Side-chain swaps in a nanobody modelled against a Streptomyces DUF5133 protein

The target was a DUF5133 domain-containing protein from Streptomyces, possibly a single domain of the full protein. The site comprised its N-terminal loop and neighbouring helical surfaces. All structures and effects reported here came from computational prediction, and real binding may differ.

Target sequence: MLLPDRNTVDRLLRQYRAQERTVLARPCDLSARRRFEDTAYTLCVLMGERTAREAVHAAERHLGGSHPASRQALEGLPGA

Starting nanobody sequence: EVQLVESGGGLVQAGGSLRLSCVASGITFSRYAMAWYRQPPGNERDWVATIARYTKLYADSVKGRFTVSRDNAKNTLYLQMNSLEPEDTATYYCWDYGSKIWGQGTLVTVSS

The predicted pose of the binder on its target:
């Protein structure tokens, strides 16, 4: 099968999010930006998506993780 | 024209090591992620490892035993396989995510 196992997808998604935080915290750090772009590209190719946004969404679905819909009104999310 | 040529396969005893190579032509090797896949006899092709510029990923079944690397000057992707097990018997293919081509494959047979 072409997709990596769930643990690999989870580790890559966590790496993506951590690197995103680093880039936001240090916007002039070109090395951090290049690593983040590389991770984003890797996530896209593994999940078969064209954009990082779509790749993140696909990775979350693959993991069976957090619900993107705001069905959780009792937790204070708007639109419930 | 993009071509991928794998080599380094063969017969090895369990516990042994092999190093696979995949030579690429017709691409700018450093720009694209590449991967190793394997197809055990009579089974589907399974993902083994992916390497991008800075990112390396491994299937859980090979983590700690296999190492993917690349030499951009030689346009060559490598897979170092250590502590081989009979379950690692397969045809190994390299894959280029940019051009979406497979190599021809190289057979690895691990005897008990």
């Amino acid at each position: 099968m072409l997709l990596p196992d769930r643990n690999t997808v989870d580790r890559l998604l966590r790496q993506y999010r951590a690197q995103e935080r680093t880039v936001l915290a240090r916007p002039c750090d070109l090395s951090a930006r290049r690593r983040f772009e590389d991770t984003a590209y890797t996530l896209c190719v593994l999940m078969g998506e064209r954009t990082a946004r779509e790749a993140v969404h696909a990775a979350e679905r693959h993991l069976g993780g957090s619900h993107p819909a705001s069905r959780q009104a009792l937790e204070g999310l708007p639109g419930a | 024209e993009v071509q991928l040529v794998e080599s380094g396969g063969g017969l090895v005893q369990a516990g042994g090591s092999l190093r696979l190579s995949c030579v690429a032509s017709g691409i700018t090797f450093s720009r694209y992620a590449m991967a190793w896949y394997r197809q055990p006899p009579g089974n589907e092709r399974d993902w083994v490892a992916t390497i991008a510029r800075y990112t390396k990923l491994y299937a859980d079944s090979v983590k700690g035993r296999f190492t993917v690397s690349r030499d951009n000057a030689k346009n060559t992707l490598y897979l170092q396989m250590n502590s081989l097990e009979p379950e690692d018997t397969a045809t190994y293919y390299c894959w280029d995510y940019g051009s979406k081509i497979w190599g021809q494959g190289t057979l690895v047979t691990v005897s008990s």

Residues were numbered sequentially along each chain, without an antibody numbering scheme. In the starting model, the binder's CDR2 lay against target R35, D38 and T42 and reached target T8, L12 and L46. Binder A33 in CDR1 met target Y41, binder Y97 in CDR3 met target V45, and the framework lay along the target's N-terminal stretch. Each trial modified the working design, the best so far, and was compared with it.

Trial 1 combined Y54S and Y58V in CDR2 and was predicted to boost binding. Binder Y54 had rested on target R35 and D38, with a backbone hydrogen bond to D38; the small serine gave up the packing but still hydrogen-bonded to D38. Binder Y58 had grazed target T8 and R11, and valine grazed only T8. Binder A33 and R53 gained contact with target V45 and Y41, respectively, while binder T55 lost its hydrogen bonds to D38. Both swaps were carried forward, with neither individually credited.

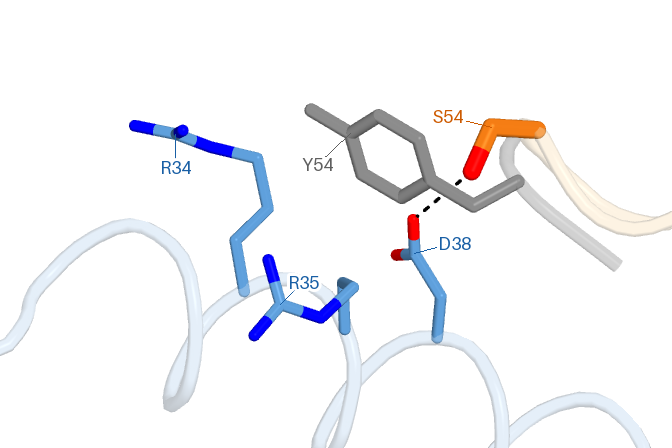
Y54S beside target R34, R35 and D38, with the old side chain in gray, the new one in orange and target residues in blue. In every panel, a dashed line is a polar contact in that particular model; the text follows the consensus of the predictions, so the two can differ.

Trial 2 paired A52S in CDR2 with Y97S in CDR3, and predicted binding diminished sharply. Binder A52 had sat against target Y41 and T42, and binder Y97 against target V45. The variant could not be placed reliably on the target. Both swaps made these contact points more polar, and Y97S also removed a ring, but their effects could not be separated.

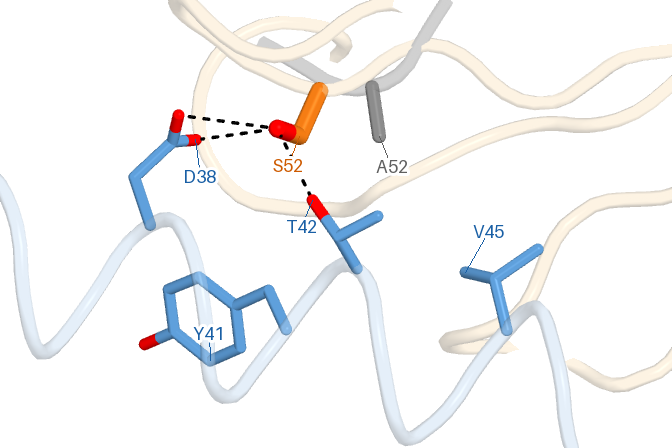
A52S with target D38, Y41, T42 and V45.

In trial 3, S54F was predicted to diminish binding. Phenylalanine replaced the serine's hydrogen bond to target D38 with a backbone one and lay against target R34 and D38. Binder R53 and T55 regained hydrogen bonds to D38, but binder A52 lost target Y41 and T42, and binder A33 lost target V45. A nonpolar ring may have suited this charged patch poorly and shifted the loop. Serine was retained.

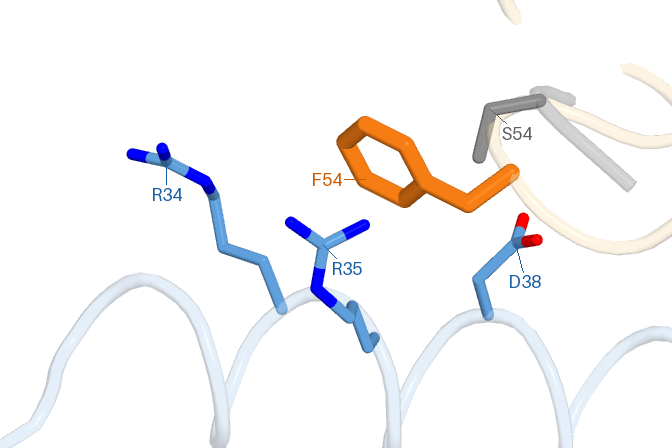
S54F with target R34, R35 and D38.

Trial 4, R31D in CDR1, left predicted binding essentially unchanged. Binder R31 had only brushed target Y41, whereas the aspartate variant made a backbone hydrogen bond to it. Tolerance of a charge reversal suggested that charge mattered little at this peripheral position. The swap was not adopted.

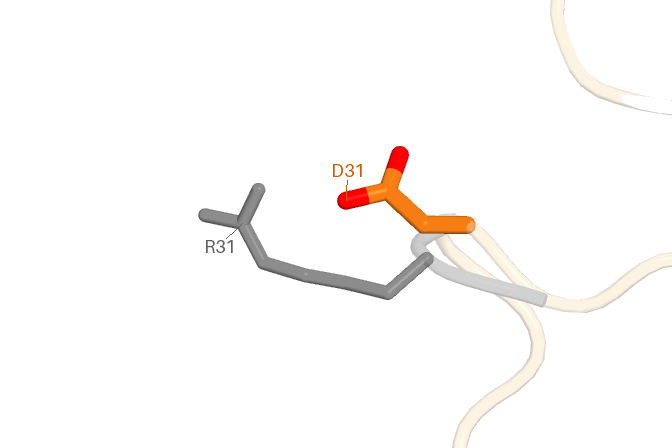
R31D, with no target residue near enough to be drawn.

The CDR3 swap K100S, in trial 5, was predicted to diminish binding. Neither lysine nor serine touched the target consistently, and binder L57 actually gained contact with target T8. The contacts did not explain the decline, and lysine stayed.

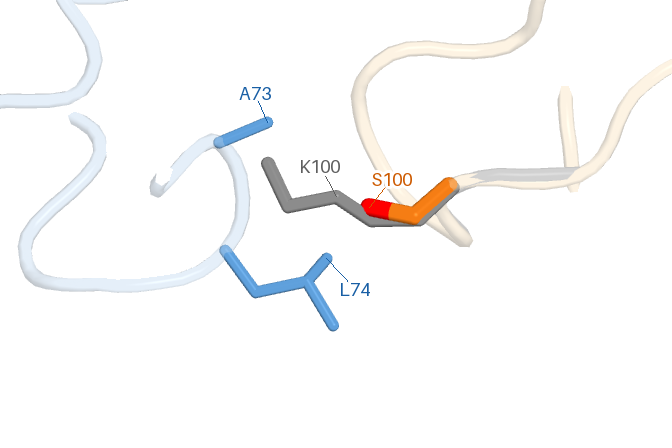
K100S with target A73 and L74, the old binder overlaid on the new pose.

Trial 6 introduced T55W in CDR2, which was predicted to boost binding. Binder T55 had touched and hydrogen-bonded to target T42. Tryptophan spread across target L12, Q15, T39 and T42 and hydrogen-bonded to T39, while binder L57 gained contact with target T8. A broad ring with its own hydrogen-bond donor appeared to suit this partly polar surface between helices. Binder A52 and R53 lost contact with target Y41, and binder D60 lost its salt bridge to target R11, but W55 joined the working design.

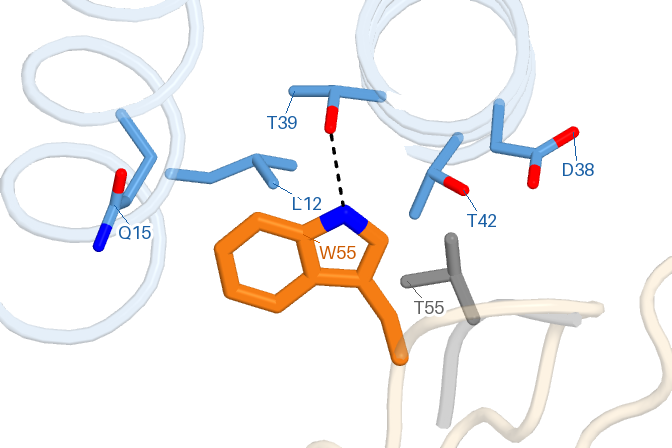
T55W with target L12, Q15, D38, T39 and T42.

In trial 7, K100R was predicted to diminish binding substantially. Like the lysine, arginine made no lasting contact with the target. Preserving the positive charge was therefore insufficient, and the contacts again offered no explanation. The swap was dropped.

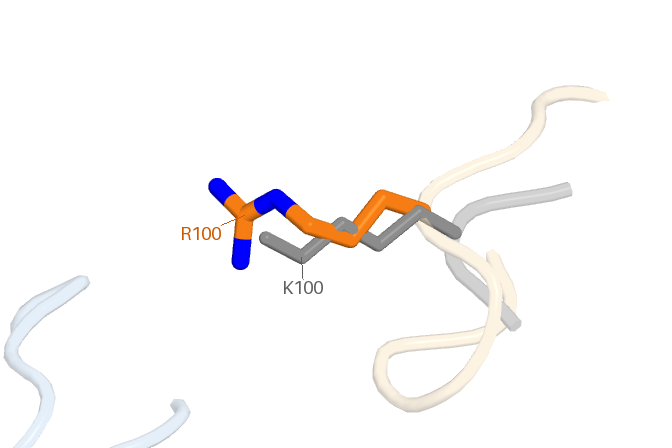
R100 and the lysine it replaced in K100R, with no target residue close enough to show.

With S54R in trial 8, the model predicted a boost in binding. Binder S54 had touched and hydrogen-bonded to target D38. Arginine formed a salt bridge with D38 and lay against both it and target R35, although it also approached the like charge of target R34. The ion pair and added packing probably outweighed that repulsion. Together with the serine and phenylalanine results, this suggested that the position favored a polar partner for D38 over bulk alone. R54 was carried forward.

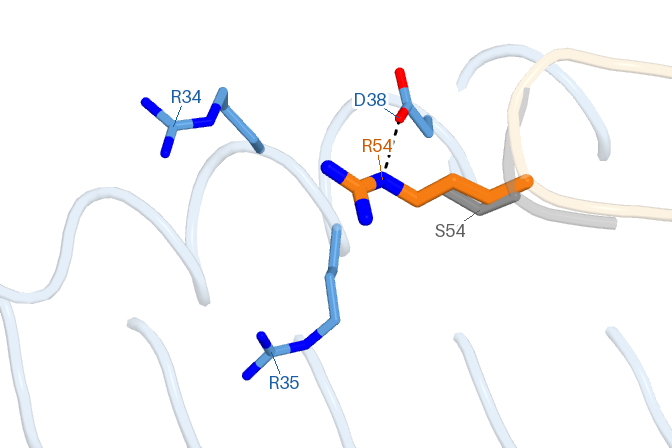
S54R with target R34, R35 and D38.

Trial 9 tested W95G in CDR3, and a large drop in binding was predicted. Binder W95 had no persistent target contact, yet the glycine variant yielded no dependable binding arrangement. Replacing the largest side chain with the most flexible residue may have removed support for CDR3 or the surrounding fold. Tryptophan was kept.

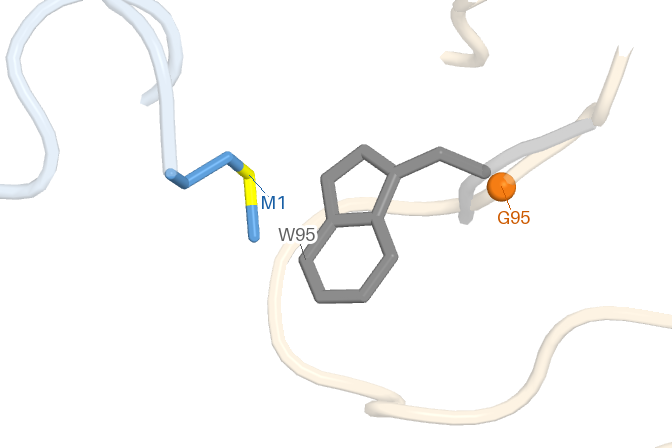
W95G with target M1, the variant overlaid on the earlier design's pose.

In trial 10, the CDR2 swap L57F was predicted to diminish binding. Leucine had rested on target T8, whereas phenylalanine reached target T8, R11, L12, T42 and L46. Binder W47 gained contact with target D5, and binder K63 moved away from the like charge of target R11. However, binder R54 lost its salt bridge to target D38, and binder R53 lost contact with that residue. The ring may have won local packing at the expense of the loop's fit, so leucine remained.

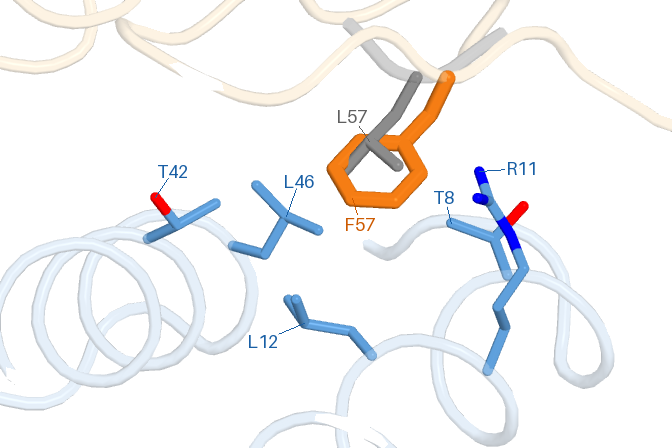
L57F with target T8, R11, L12, T42 and L46.

Trial 11 combined V58I in CDR2 with Y97F in CDR3 and was predicted to diminish binding markedly. Isoleucine, like valine, only skimmed target D5 and T8, and phenylalanine, like tyrosine, lay on target V45. The unchanged contacts did not reveal whether the added carbon, the missing hydroxyl or both were responsible. Neither swap was kept.

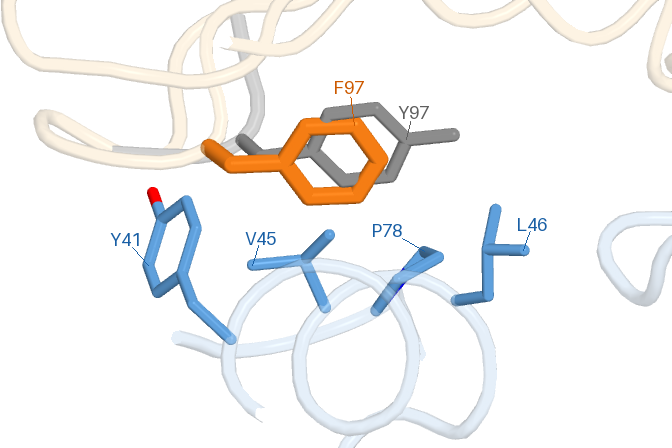
Y97F with target Y41, V45, L46 and P78.

Predicted binding diminished in trial 12, which made the CDR1 swap R31T. Binder R31 had no regular target contact in the working design, and the threonine variant gained a backbone hydrogen bond to target Y41. Such a bond had also appeared with aspartate without benefit, and it did not account for this decline. Arginine was retained.

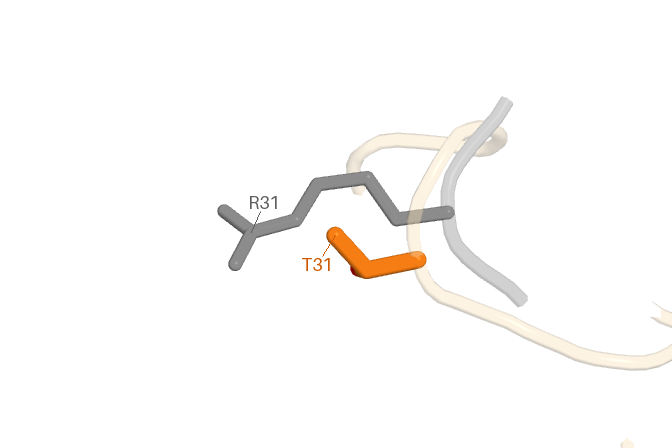
R31T, shown without target residues because none lay close enough.

Trial 13 placed A52E in CDR2 and was predicted to diminish binding strongly. Alanine had sat against target T42, whereas glutamate met target Y41. Binder W55 gained contact with target Y41 and V45, and binder W47 with target L46. Meanwhile, binder A33 lost its packing on Y41, and binder R53 and R54 lost theirs on target D38. This rearrangement suggested too little room for a long, charged side chain, and alanine stayed.

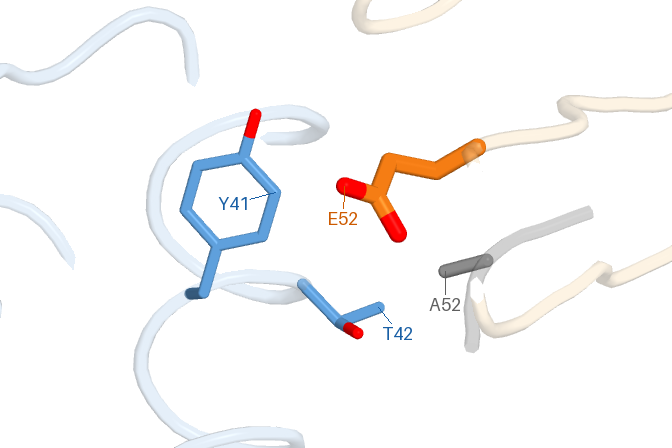
A52E with target Y41 and T42.

For trial 14, Y32M in CDR1 was joined with R53Y in CDR2, and the pair was predicted to diminish binding. Methionine lost the light touch of binder Y32 on target Y41. Tyrosine at binder position 53 kept the arginine's contact with target D38 and added Y41, but binder R54 no longer packed against D38. Removing a positive charge near that acid may have contributed, although neither swap was tested alone. Both were discarded.

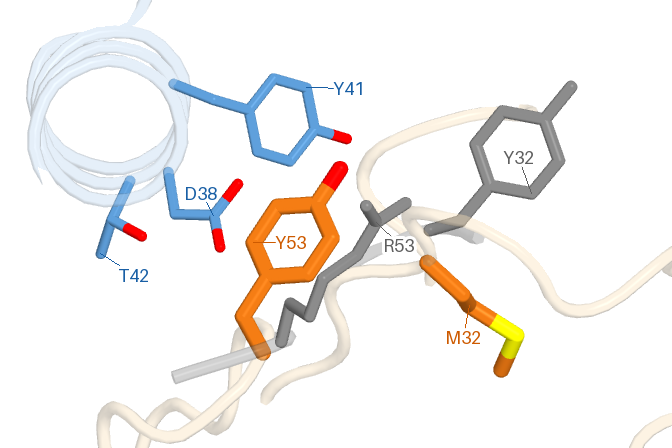
R53Y and Y32M with target D38, Y41 and T42.

Trial 15, Y32L in CDR1, was predicted to leave binding about the same. Leucine settled against target Y41, which binder Y32 had only grazed. The position apparently did not require an aromatic ring, but closer contact brought no clear advantage. The working design kept tyrosine.

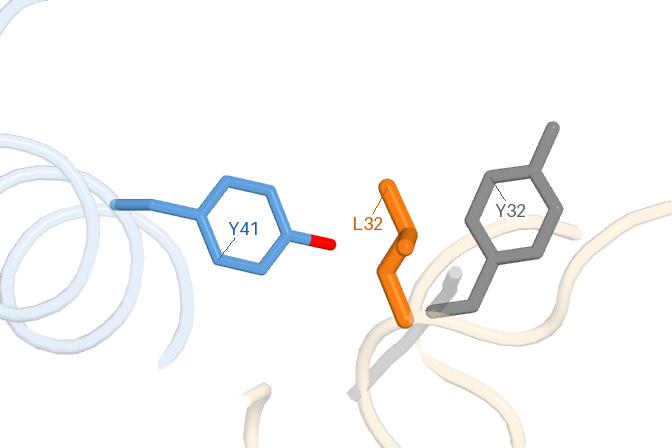
Y32L with target Y41.

In trial 16, L57K in CDR2 was predicted to diminish binding severely. Binder L57 had lain against target T8, and the lysine variant had no credible placement on the target. A positive charge was probably ill suited to a spot bordered by the hydrophobic target L12 and L46 and the positive target R11. The swap was rejected.

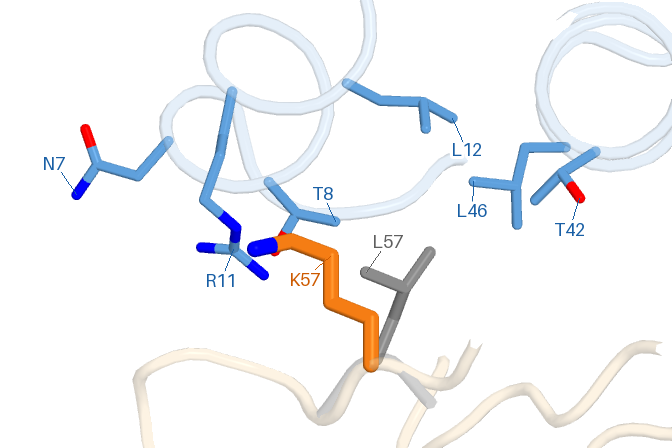
L57K with target N7, T8, R11, L12, T42 and L46, the variant overlaid on the earlier design's pose.

Trial 17 coupled L57R in CDR2 with Y97N in CDR3, and predicted binding diminished steeply. Binder L57 and Y97 had covered target T8 and V45, respectively, and the variant's position on the target was uncertain. The result agreed with the poor tolerance of lysine at position 57, but loss of the ring at 97 could also have contributed. Neither swap was adopted.

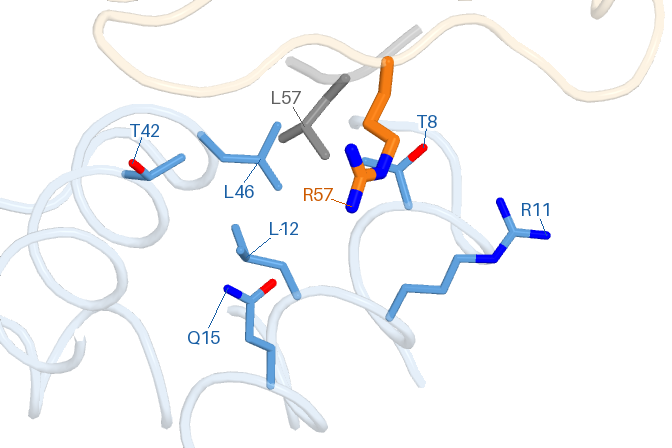
L57R with target T8, R11, L12, Q15, T42 and L46.

The best design overall was the one from trial 8, differing from the start by Y54R, T55W and Y58V. It was predicted to bind far better than the starting nanobody, and its interface was modelled with confidence.

Final nanobody sequence: EVQLVESGGGLVQAGGSLRLSCVASGITFSRYAMAWYRQPPGNERDWVATIARRWKLVADSVKGRFTVSRDNAKNTLYLQMNSLEPEDTATYYCWDYGSKIWGQGTLVTVSS

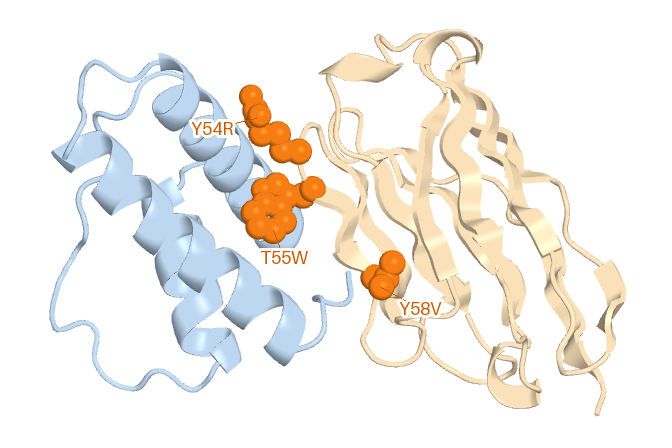
The final complex, with the target in pale blue, the binder in pale orange and side chains that differ from the start as orange spheres.

Overall, the predictions favored an interface centred on CDR2. Binder position 54 did best with an arginine pairing with target D38, and position 55 with a tryptophan covering target L12, Q15, T39 and T42. Beside them, the predictions favored a small alanine at binder position 52, against target T42, and a medium-sized hydrophobic leucine at 57, against target T8. Binder R53 on target D38, V58 at the edge and Y97 on target V45 were retained, although these positions were only varied in pairs. Unvaried support came from binder A33 on target Y41, binder T50 on target L46, binder W47 on target P4 and T8, and binder D60 on target D5 and N7.

The predictions disfavored phenylalanine at binder positions 54 and 57, glutamate at 52 and lysine at 57, and the swaps tried in CDR1 offered no gain. They also favored keeping binder W95 and K100, although neither held the target directly. Added contacts were no guarantee of better predicted binding, particularly when they disturbed the hold of CDR2 on target D38 and T42.